Biochemist: The target is a bacterial group II intron maturase-specific domain-containing protein.

Its sequence: MYWSHEAFQDFRHRLRELTGRSWGVSMAYRIRKLNEYIRGWIQYFGLSEYYRPLPELDAWLRQRLRMCFWKQWRYVRTKVRELLKLGTAKKTAILTALSRKGPWHLSRTLATQTGMTNQWLAESLGLVSIRALWIALHYPT

The starting minibinder: SMSTKEKLALVKRRKDAAHGKIEEYMDKGDYKKYRFYNAREGNLMKIDAILDKQYAAEEAAKQ

Structural biologist: Every structure and outcome here is a prediction, not an experimental measurement.

Biochemist: For predicted binding, is E41R in the binder an improvement or a regression from our baseline, the starting design?

Structural biologist: A large regression. The binder's E41 rests against target W104, hydrogen-bonds to it and forms a salt bridge with target R108. Arginine probably turns that attraction into repulsion, and the mutant has no reliable placement.

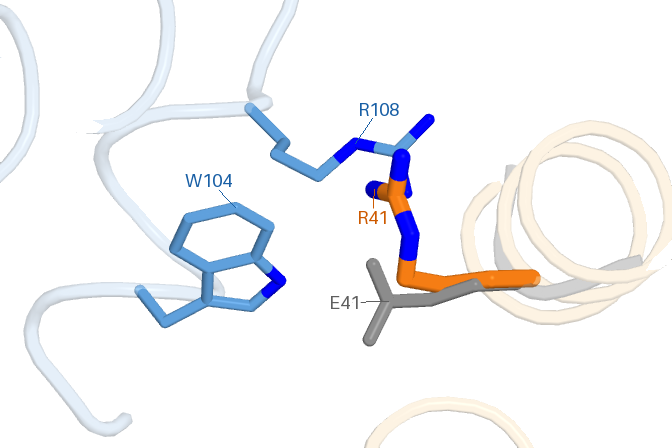
E41R overlaid on the baseline pose, with the old side chain gray, the new one orange, and target W104 and R108 blue. Each close-up shows one of several predicted models, with close polar atoms joined by dashes; the text follows the consensus of the predictions, so the two can differ.

Biochemist: If E23K were the only change, would predicted binding stay the same?

Structural biologist: No, it would fall sharply. The binder's E23 pairs with target R16 and hydrogen-bonds to target W60. No convincing complex emerges with lysine, plausibly because two positive charges would meet.

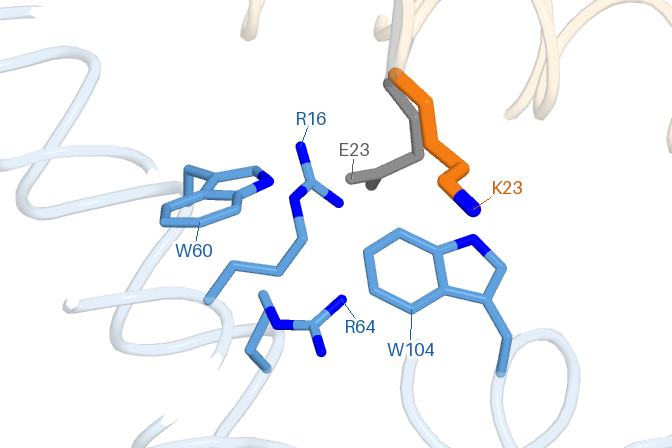
E23K overlaid on the baseline pose, near target R16, W60 and R64.

Biochemist: Would H19K/E41W be expected to bind any differently?

Structural biologist: Yes, far more weakly. Both original residues touch and hydrogen-bond to target W104. The mutant's position is uncertain, and neither change can be blamed alone.

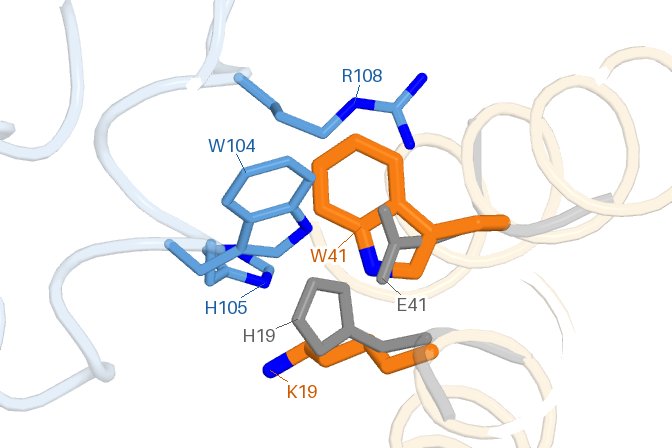
H19K/E41W overlaid on the baseline pose, near target W104, H105 and R108.

Biochemist: Is E23D/Y31N a predicted gain or loss?

Structural biologist: A loss, with no dependable pose. Aspartate keeps the charge but may fall short of target R16, while asparagine removes a ring lying against target E56. Either could matter.

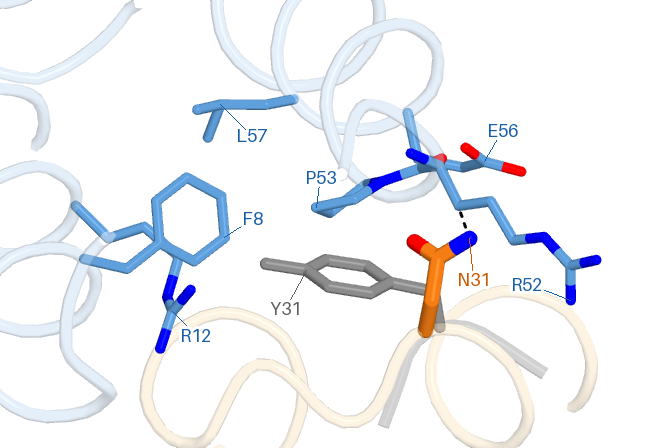
Y31N with target F8, P53 and E56.

Biochemist: With Y31E/R35G, would modelled binding hold steady?

Structural biologist: No, it would decrease. Both original residues contact target E56, the arginine through a salt bridge. The new contacts are uncertain, but removing that bridge and adding an acid nearby seems unfavorable, and glycine may loosen the binder's second helix.

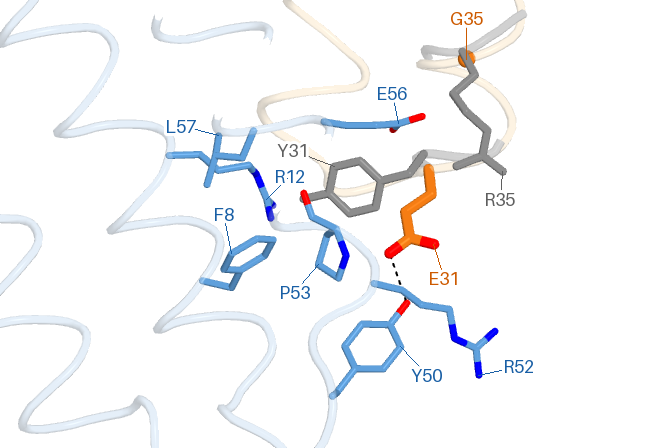
Y31E/R35G with target R52, P53 and E56.

Biochemist: Does H19L alter predicted binding?

Structural biologist: Yes, it weakens greatly. The binder's H19 offers target W104 a ring and a hydrogen bond. Leucine offers neither and yields no trustworthy pose, suggesting that hydrophobicity alone is insufficient here.

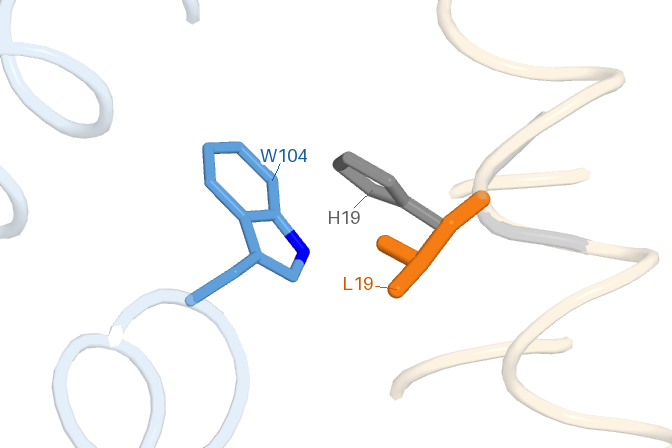
H19L overlaid on the baseline pose, beside target W104.

Biochemist: Is K28N/Y31F a step forward or back in the predictions?

Structural biologist: Forward, and it becomes the baseline. Where binder Y31 lies against target E56, F31 nestles against target F8 and P53, a nonpolar patch that plausibly suits a ring without a hydroxyl. Binder position 28 only grazes target H5 and R12 either way, though the changes' contributions aren't separated.

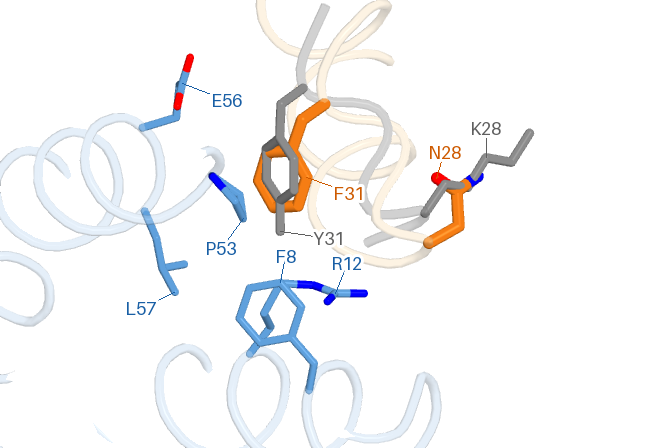
K28N/Y31F with target F8, R12, P53 and E56.

Biochemist: Would adding E23M/R35H leave predicted affinity unchanged?

Structural biologist: No, it would drop steeply. The changes remove the charged partners of target R16 and E56, one from each binder helix, which may explain why the mutant cannot be placed reliably.

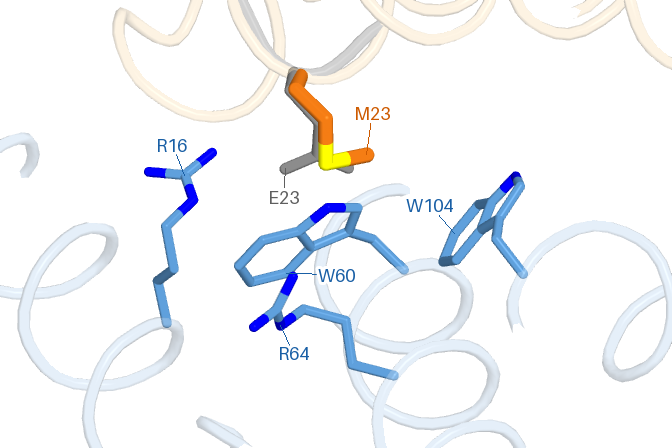
E23M overlaid on the baseline pose, near target R16, W60 and R64.

Biochemist: Would E23L/D48E bind any differently from the baseline?

Structural biologist: In predicted strength, essentially no, so the baseline stays. The pose differs, however. Binder position 23 trades its polar bonds with target R16 and W60 for packing against target R12, E56, L57 and W60. Binder position 48 leaves target K101 and H105 to touch and hydrogen-bond to target Y2. Leucine therefore needn't suit the original arrangement.

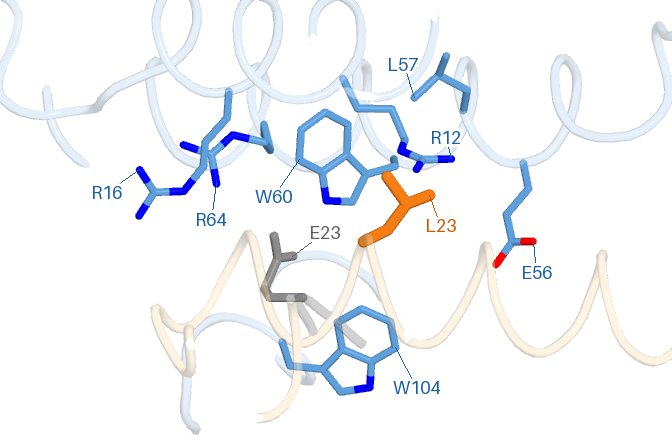
E23L with target R12, R16, E56, L57 and W60.

Biochemist: Does E23F/G29A improve or worsen computed binding?

Structural biologist: It worsens it greatly, leaving no credible pose. Phenylalanine adds bulk and cannot pair with target R16. The binder's G29 only brushes target R12, but alanine might strain the loop it occupies.

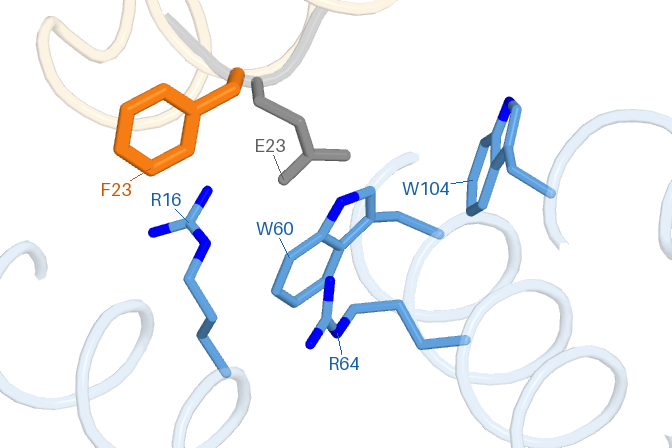
E23F overlaid on the baseline pose, near target R16 and W60.

Biochemist: If K32A/N38D were the only difference, would predicted binding remain the same?

Structural biologist: No, it would increase, and both changes carry forward. Binder N38 hydrogen-bonds to target R108, whereas the similarly sized D38 forms a salt bridge with it. Binder position 32 makes no consistent contact before or after, although alanine could help by stabilizing the helix.

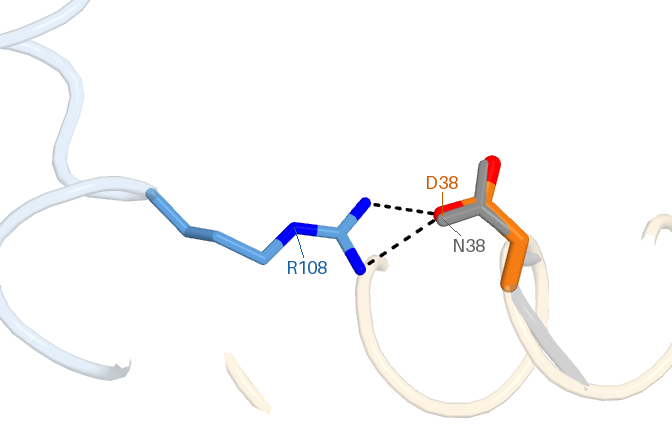
N38D with target R108.

Biochemist: Would E23Q/D27E shift the expected affinity?

Structural biologist: Yes, far downward. In this baseline, binder E23 pairs with target R16 and R64, and binder D27 also pairs with that R16. Neutralizing one acid and lengthening the other may disrupt this network; the mutant's own contacts are unresolved.

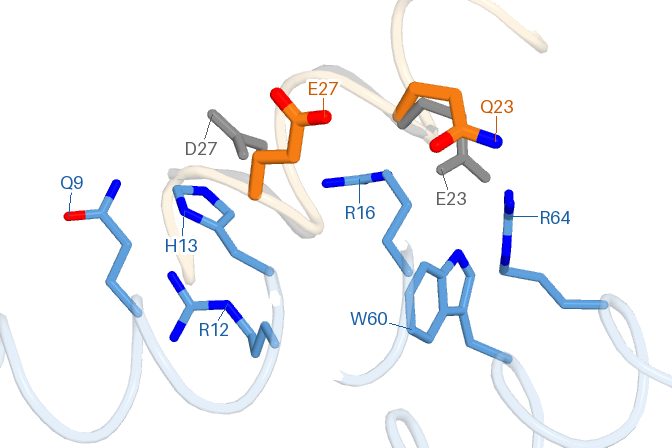
E23Q/D27E overlaid on the baseline pose, near target R12, R16 and R64.

Biochemist: Is D38N/E41L a predicted improvement or regression?

Structural biologist: A severe regression, without a settled pose. Both binder acids form salt bridges with target R108, and E41 also hydrogen-bonds to target W104. Asparagine and leucine apparently cannot compensate for losing these together.

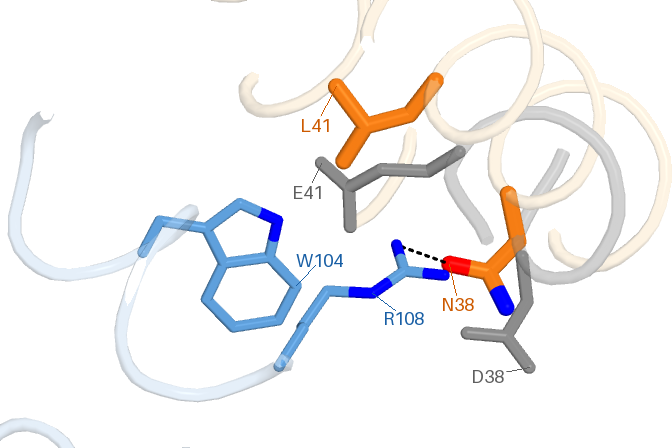
D38N/E41L with target W104 and R108.

Biochemist: With E41Y alone, would modelled binding stay level?

Structural biologist: No, it would rise, giving a new baseline. Tyrosine gives up the salt bridge to target R108 and the hydrogen bond to target W104, but lies against target W104, H105 and R108 and hydrogen-bonds to the H105 backbone. That fit may outweigh the lost charge, especially with binder D38 still pairing with target R108.

Elsewhere, binder K15 swaps packing for a hydrogen bond with target H105 and nears the like-charged target K101. Binder H19 loses its hydrogen bond to target W104, binder E23 settles against target W60, and binder M26 stops leaning on target R12.

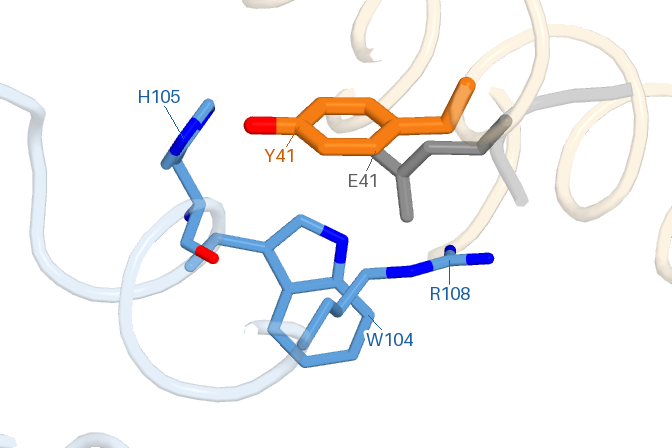
E41Y with target W104, H105 and R108.

Biochemist: Is M45A expected to bind any differently?

Structural biologist: Yes, more weakly. The binder's M45 reaches across target H105, R108 and T109, while alanine makes no lasting contact, presumably being too short. Binder Y34 gains contact with target E56, apparently without making up the loss.

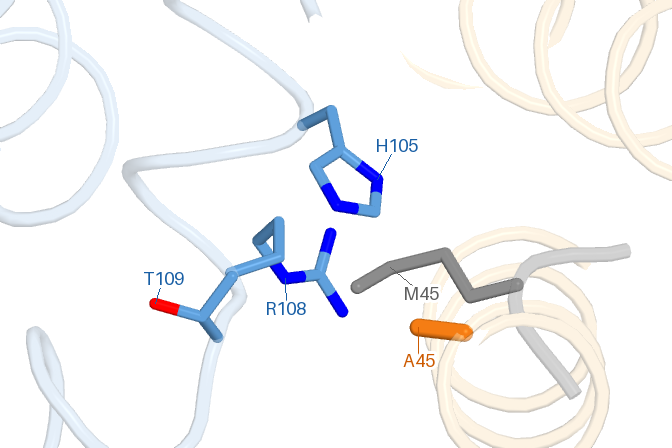
M45A with target H105, R108 and T109.

Biochemist: Does R35I/Y41L help or hurt predicted binding?

Structural biologist: It hurts badly, and the binder's placement becomes uncertain. Isoleucine cannot form a salt bridge with target E56, and leucine lacks the ring and hydroxyl that seem to suit target W104 and H105. Either loss could contribute.

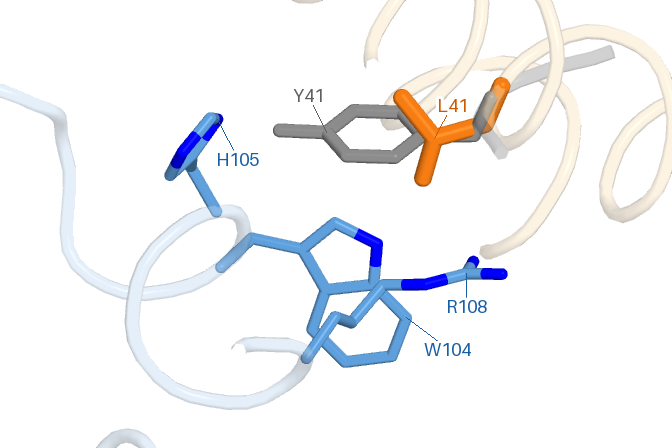
Y41L overlaid on the baseline pose, near target W104, H105 and R108.

Biochemist: Would I22R/M45K leave computed binding as it is?

Structural biologist: No, it would decrease greatly. Binder I22 sits against target W104, and binder M45 against the patch around target R108. No reliable pose emerges, perhaps because positive charges replace nonpolar contacts beside an already basic surface.

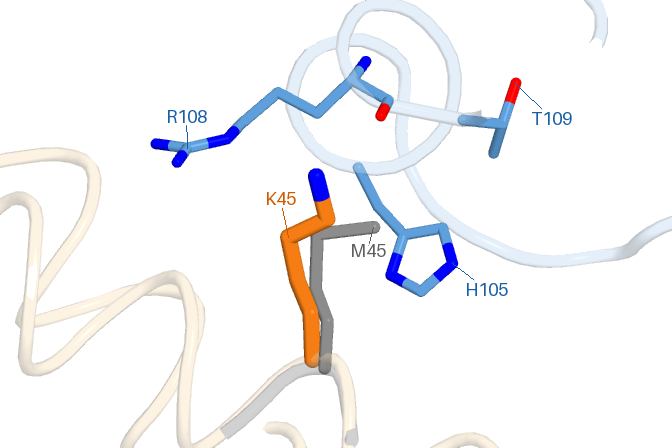
M45K overlaid on the baseline pose, near target H105, R108 and T109.

Biochemist: Which design comes out best overall?

Structural biologist: The one carrying K28N/Y31F/K32A/N38D/E41Y. It is predicted to bind far better than the start, with a confidently modelled interface.

Its sequence: SMSTKEKLALVKRRKDAAHGKIEEYMDNGDFAKYRFYDARYGNLMKIDAILDKQYAAEEAAKQ

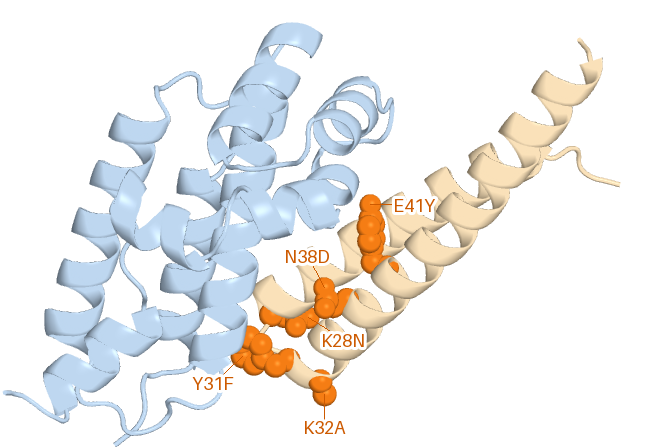
The final complex, with the target pale blue, the binder pale orange and side chains that differ from the start as orange spheres.

Biochemist: So what does this target want from a binder?

Structural biologist: The predictions favor acids facing its basic residues: in the final complex, binder E23 meets target R64, binder D38 meets target R108, and binder D48 and D52 meet target K101. Binder R35 supplies the opposite charge for target E56.

They also favor rings and substantial nonpolar side chains: binder F31 against target F8 and P53, and binder H19, I22, Y41 and M45 across the patch formed by target W104, H105, R108 and T109. Binder M26 and Y34 cover target W60, though neither is varied.

They disfavor positive charge at binder positions 23 and 41, leucine at 19 and trimming 45 to alanine. With less certainty, because those changes come paired, they favor keeping arginine at 35 and keeping 22 and 45 uncharged. A salt bridge seems worth giving up only when the replacement brings good contacts of its own, as tyrosine does at 41.